The starting design was a 78-residue minibinder against an addiction module antidote protein from Pseudomonas. It laid its third strand along a loop near the target's N-terminus and rested its second and third helices on the target's helices. All structures and binding effects here were computed, not measured.

Target: MPELLMPYDPAHAMTDPQAVAIFLTDALQTGDAGYLGKVLGMAAHAKGIGVIAEETGLTHDQLEGFFSSDNTLRLDALLVIVHALGVKLTVCPIDSDEPACSSEVPG

Starting design: SSEEERKLRKAERFARILQERYPGAKAEVFEKDGEWELRIDFKGNYAVMFQSFFDYFLLPMTEKGMKRFADYLIRKLQ

Here is the predicted structure of the unmutated complex.
Amino acid sequence: MPELLMPYDPAHAMTDPQAVAIFLTDALQTGDAGYLGKVLGMAAHAKGIGVIAEETGLTHDQLEGFFSSDNTLRLDALLVIVHALGVKLTVCPIDSDEPACSSEVPG
Amino acid sequence: SSEEERKLRKAERFARILQERYPGAKAEVFEKDGEWELRIDFKGNYAVMFQSFFDYFLLPMTEKGMKRFADYLIRKLQ
């Protein structure tokens, strides 16, 4: 296997759905709408705002308003945006702190 | 400024978290052209995170988030 000695570019990390999921999970756990908007905005810009607008049916103005929101996020907009970014939402019990936690059911 | 100082402290915190979790990695903050950047070296590969990246994430990111991101970066550098 060829060895890659190229610098890793963290700005490109936001095109990787795994990285988006890490930041999105963190933002959602804080409950901070501003943080969530920044994560989604950076990921959307990395993929291309035009691509996200086309996939979600939202206008550029609607998207930029969503990303810069301080206090109010429409749930339906959130769901279509995260899907366009290649991630899905899942839920875990509050006492769990790992992403792979939703599959277990107490006896 | 105090905001710049908080960003730098957070970058140093992330470097420490990564270094503690992965002793074989080297994580350091360097000053370049009047700005700073974080460089992470592991197994002959490296990643560089510029100050502008930290402007978007570092202040609000939790320690759990930093641990997850550290794990992610190390996987990419293997």

The binder's Val48 paired backbone to backbone with the target's Tyr8. Its Phe57, Met61 and Phe69 gathered around the target's Phe23, and its Thr62 hydrogen-bonded to the target's Asp26. Each step edited the best design so far, called the reference.

We begin with asparagine in place of Phe53, isoleucine in place of Arg68 and tryptophan in place of Tyr72. On the target, Phe53 had touched Pro10, Arg68 had contacted Ile22 and Gln29, and Tyr72 had hydrogen-bonded to Tyr8 and Asp16. Predicted binding was much weaker. No reliable pose emerged, so the contacts could not explain why.

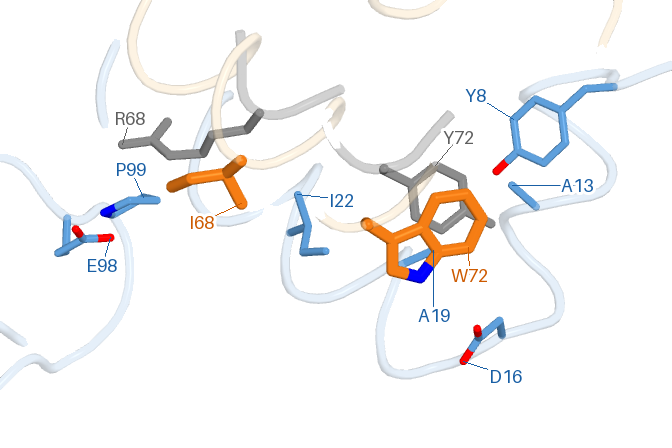
Tryptophan at 72 and isoleucine at 68 near the target's Tyr8, Asp16 and Ile22, with old side chains gray, new ones orange and target residues blue. Dashes in these pictures mark polar contacts in a single prediction; the text counts only contacts that most of the models share.

Next came glutamate in place of Ala47, leucine in place of Lys64 and methionine in place of Tyr72. Ala47 had rested on the target's Tyr8, which Tyr72 also held, while Lys64 had grazed its Asp97. This design was predicted to bind far worse. The binder shifted, and Met72 kept only the target's Ala19 and Ile22. Losing tyrosine's ring and hydroxyl may have contributed.

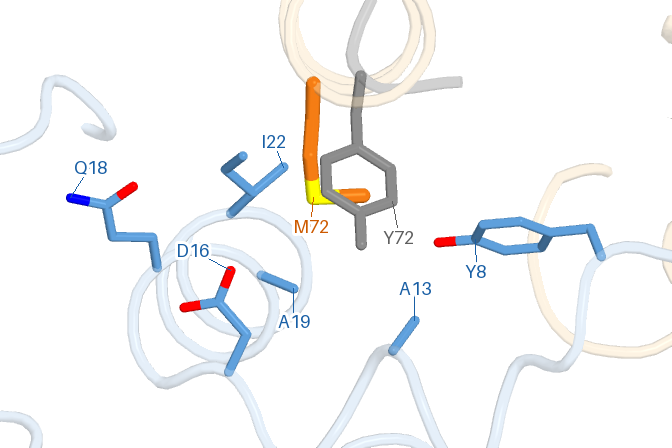
Methionine at 72 with the target's Tyr8, Asp16, Ala19 and Ile22.

A single edit put tyrosine in place of Gly65, whose backbone had hydrogen-bonded to the target's Asp26. Predicted binding became much weaker, and the model found no dependable pose. Probably a large ring could not fit where the helices came so close.

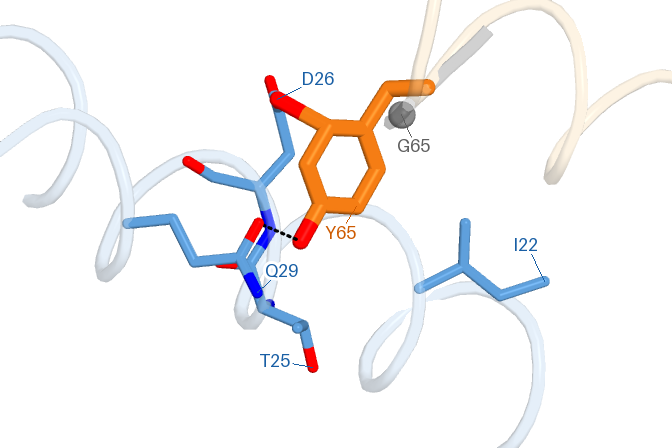
Tyrosine at 65 with the target's Ile22, Asp26 and Gln29.

The following step put alanine in place of Arg68, arginine in place of Phe69 and glutamate in place of Lys76. Arg68 had held the target's Ile22 and Gln29, Phe69 its Phe23, and Lys76 its Tyr8 and Asp16. The result was predicted to bind much worse. The pose moved, the salt bridge to Asp16 vanished, and Arg69 lay against Phe23. A charge in that hydrophobic patch was one plausible cost.

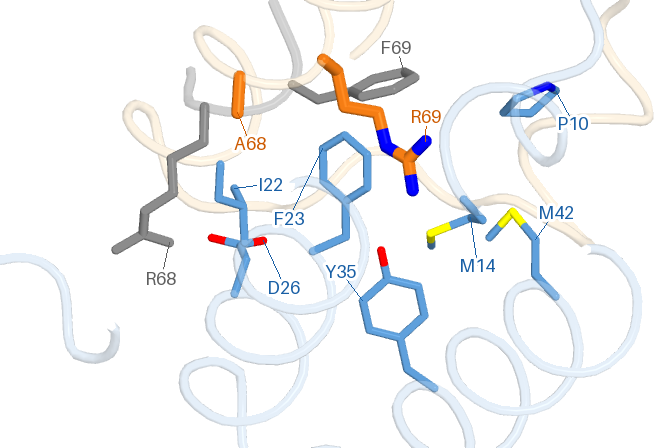
Arginine at 69 and alanine at 68 with the target's Ile22, Phe23 and Asp26.

Then came leucine in place of Phe57, which had nestled among the target's Met14, Phe23 and Met42. Predicted binding was essentially unchanged. Leucine kept those neighbours and added the target's Val39, suggesting that this pocket needed hydrophobic bulk more than a ring.

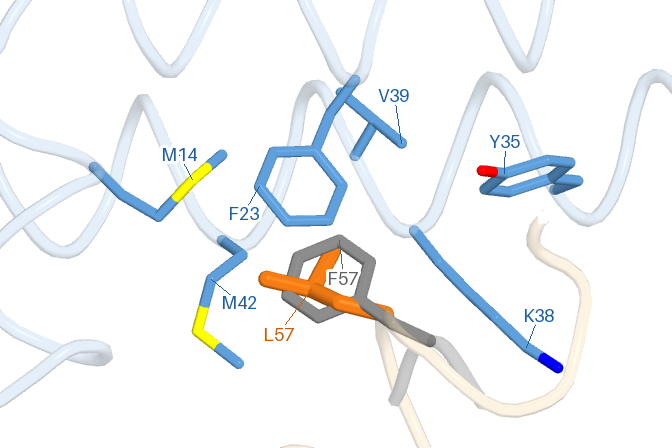
Leucine at 57 with the target's Met14, Phe23, Val39 and Met42.

Another step combined tyrosine in place of Asn45, asparagine in place of Phe53 and arginine in place of Lys76. Asn45 had brushed the target's Leu5, Phe53 had touched its Pro10, and Lys76 had paired with its Asp16. The design was predicted to bind about as well as the reference. Tyr45 settled on Leu5, Asn53 met the target's Ala11, and Arg76 preserved the salt bridge. Asparagine at 53 was thus tolerable here, pointing suspicion in the first step toward positions 68 and 72.

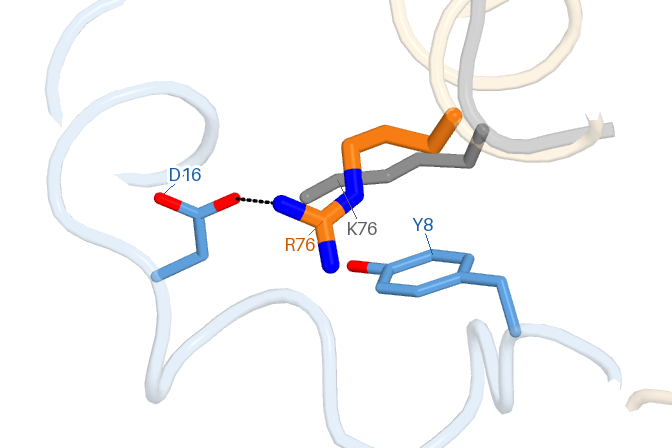
Arginine at 76 with the target's Tyr8 and Asp16.

We turn to tyrosine in place of Ala47, isoleucine in place of Pro60 and methionine in place of Phe69. The old residues had touched the target's Tyr8, Tyr35 and Phe23, respectively. Predicted binding was far weaker. Each replacement kept its partner, but the binder shifted, and its Tyr72 lost the hydrogen bond to Tyr8 while its Lys76 left that ring. Crowding by Tyr47 was a possible cause, though no edit was isolated.

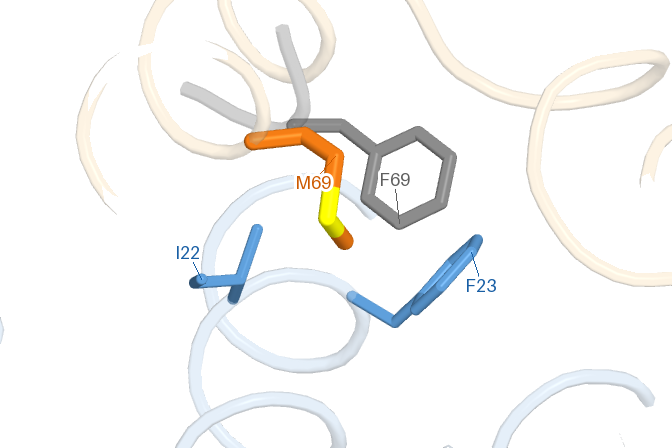
Methionine at 69 with the target's Ile22 and Phe23.

The next edit was lysine in place of Pro60, which had leaned on the target's Tyr35. Predicted binding stayed about level. Lysine kept that contact and formed a salt bridge with the target's Asp32. Exposed charge pairs often gain little, since water already satisfies both partners.

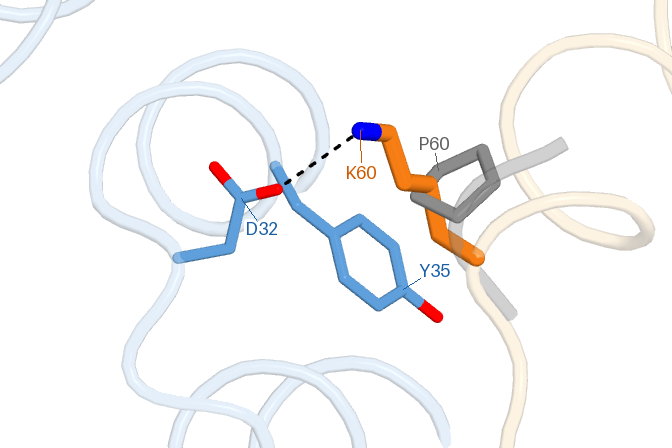
Lysine at 60 with the target's Asp32 and Tyr35.

Tryptophan in place of Lys76 followed, replacing a side chain that lay on the target's Tyr8 and paired with its Asp16. The variant was predicted to bind worse. Tryptophan still touched Tyr8, but the salt bridge was gone, the pose shifted, and the binder's Tyr72 lost its hydrogen bond to Tyr8. In this pose, a flexible, positive side chain seemed the better fit.

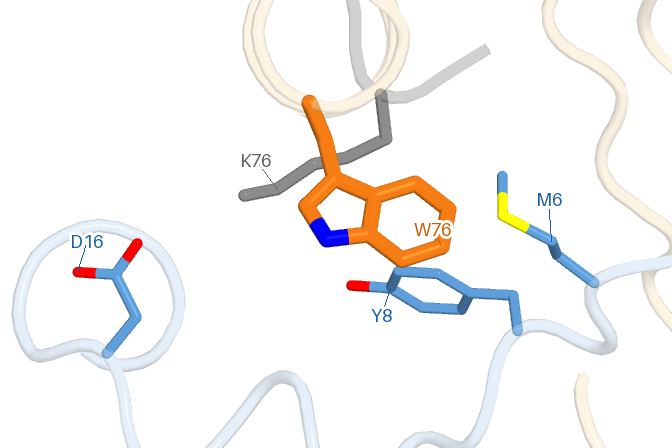
Tryptophan at 76 with the target's Met6, Tyr8 and Asp16.

Then came lysine in place of Phe53, the ring on the target's Pro10. Predicted binding was stronger, and this design became the reference. Lys53 itself made no lasting contact. Instead the binder resettled, its Met49 moving from Pro10 to the target's Tyr8, and its Pro60 from the target's Tyr35 to Phe23 and Asp26. The new seating may have helped, but the contacts gave no clear reason.

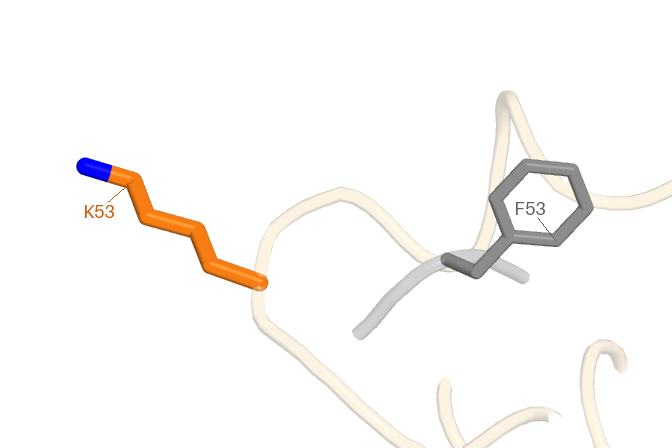
Lysine at 53, with the old binder laid onto the new pose and no target residue near enough to draw.

On that background came isoleucine in place of Ala47, which only skimmed the target's Met6. There was no appreciable change in predicted binding, and the edit was not kept. Isoleucine reached the target's Met6 and Tyr8, but extra contact there apparently added little.

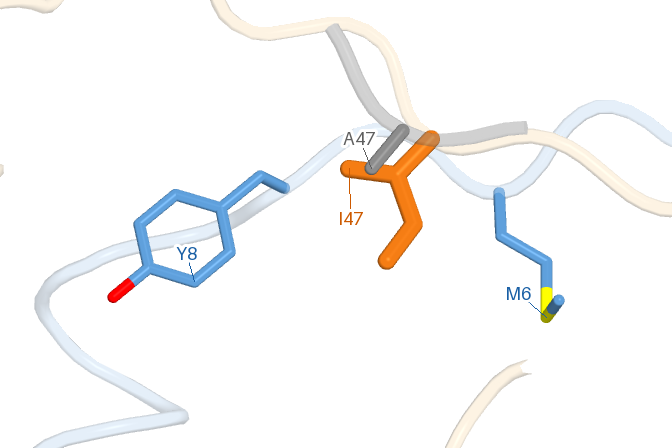
Isoleucine at 47 with the target's Met6 and Tyr8.

The next step brought leucine in place of Met49, tryptophan in place of Phe54 and lysine in place of Pro60. Met49 had touched the target's Tyr8, Phe54 had no stable partner, and Pro60 had lain on the target's Phe23 and Asp26. The combination was predicted to bind better, and all three edits entered the reference. Leu49 stayed on Tyr8, and Lys60 reached the target's Asp32 and Tyr35. Trp54 hydrogen-bonded to the backbone of Tyr8 and fitted against the target's Tyr8, Asp9, Pro10 and Phe23. Its larger ring and NH donor offered an attractive explanation, but it was never tested alone.

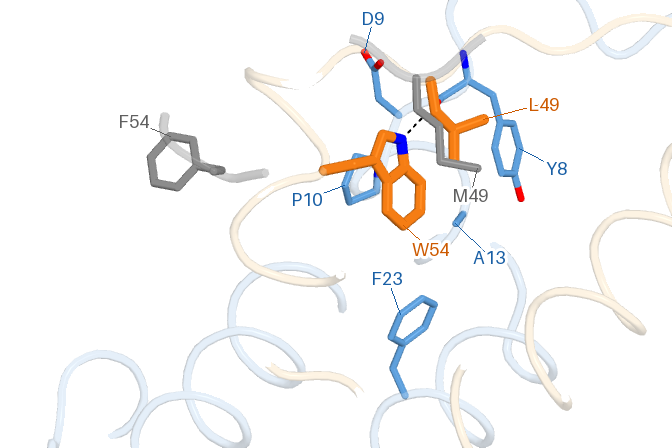
Tryptophan at 54 and leucine at 49 with the target's Tyr8, Asp9, Pro10 and Phe23, the old binder laid onto the new pose.

After that came glutamate in place of Lys60, threonine in place of Leu73 and leucine in place of Lys76. Lys60 had paired with the target's Asp32, Leu73 had touched its Tyr8, and Lys76 now only grazed its Asp16. Predicted binding was much weaker. Glu60 sat near the like-charged Asp32, and although Leu76 reached Tyr8, both Thr73 and the binder's Trp54 lost hold of it. Repulsion and looser packing may both have mattered.

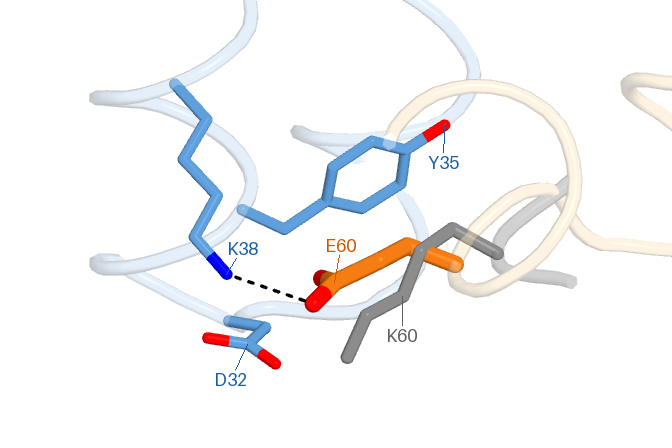
Glutamate at 60 with the target's Asp32, Tyr35 and Lys38.

Another step put phenylalanine in place of Val48, asparagine in place of Gly65 and methionine in place of Arg68. Val48 had held the target's Met6 and Tyr8, Gly65 had skimmed its Ile22 and Asp26, and Arg68 had engaged its Ile22, Gln29 and Glu98. This design was predicted to bind worse. Phe48 added a backbone bond to the target's Leu5 and Asn65 bonded to Asp26, but Met68 lost arginine's polar links. That loss, or crowding at 65, perhaps outweighed the gains.

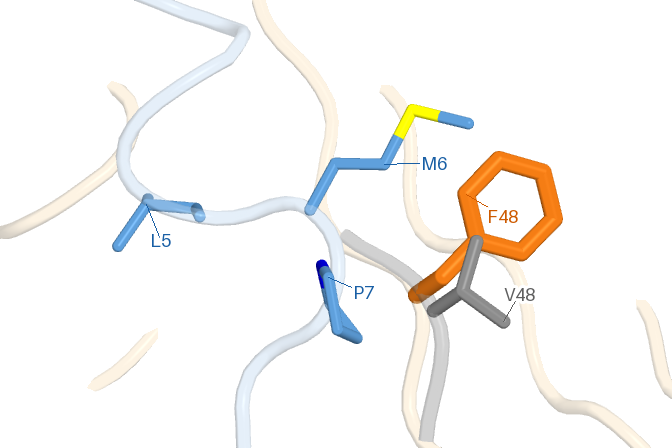
Phenylalanine at 48 with the target's Leu5, Met6 and Pro7.

Then came lysine in place of Phe57, lysine in place of Arg68 and arginine in place of Gln78. Phe57 had filled the pocket by the target's Met14, Phe23 and Met42, Arg68 had bonded to its Gln29 and Glu98, and Gln78 had brushed its Pro2. Predicted binding was far weaker. Lys57 stayed in the pocket, Lys68 kept only the target's Ile22, and Arg78 had no partner. The binder shifted and lost its backbone pairing with the target's Tyr8. Burying a charge at 57 was a likely contributor.

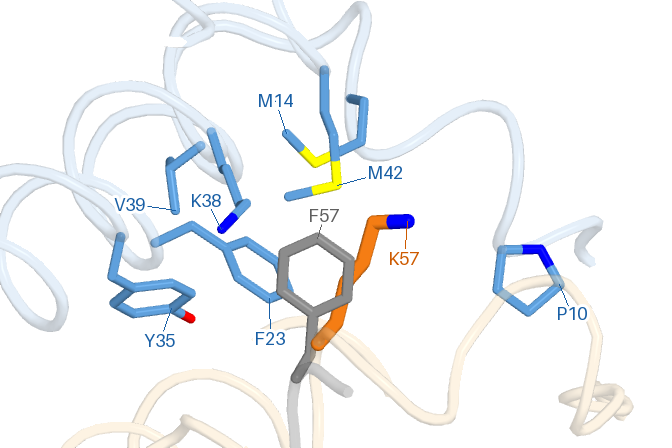
Lysine at 57 with the target's Met14, Phe23 and Met42.

The next edit was arginine in place of Lys60, which contacted the target's Asp32 and Tyr35. Predicted binding hardly moved, so lysine stayed. Arginine kept Tyr35 without the salt bridge, again suggesting that this charge pair counted for little.

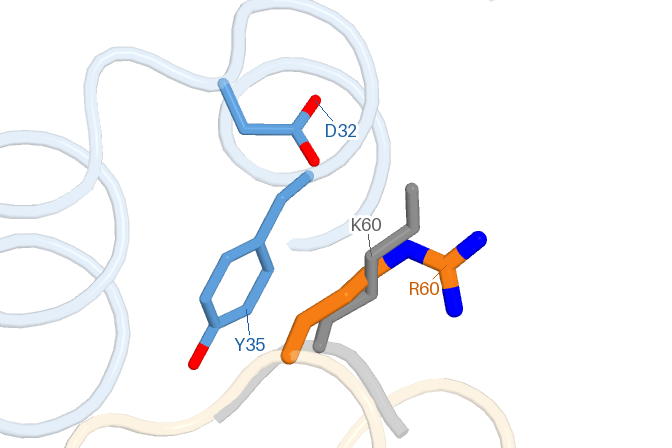
Arginine at 60 with the target's Asp32 and Tyr35.

The best design overall carried Leu49, Lys53, Trp54 and Lys60. It had a confidently modelled interface and was predicted to bind much better than the start.

Final design: SSEEERKLRKAERFARILQERYPGAKAEVFEKDGEWELRIDFKGNYAVLFQSKWDYFLLKMTEKGMKRFADYLIRKLQ

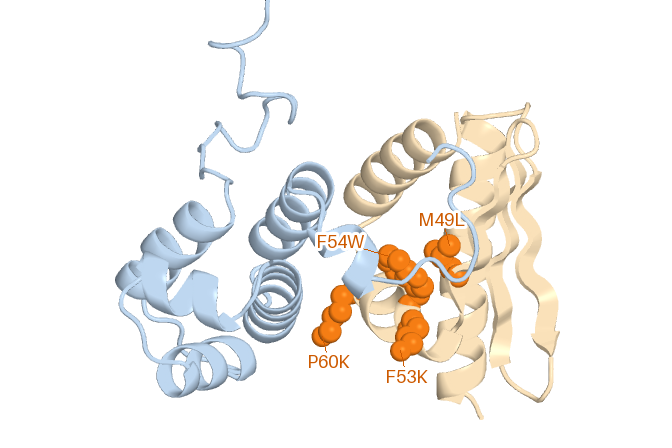
The final complex, with the target pale blue, the binder pale orange and side chains that differ from the start as orange spheres.

So what did this target want? The predictions favored a binder that paired its backbone at 48 with the target's Tyr8 and surrounded that residue with hydrophobic side chains at 49, 54, 69 and 73. They favored phenylalanine or leucine at 57 for the pocket by the target's Phe23, and lysine over phenylalanine at 53. Tryptophan at 54, arginine at 68, phenylalanine at 69 and tyrosine at 72 belonged to the preferred arrangement, though the evidence came from combined edits. The binder's Thr62, never varied, held the target's Asp26. The predictions argued against a large ring at 65 or 76 and, less directly, against charge at 57 or 69 and an acid at 60 facing the target's Asp32.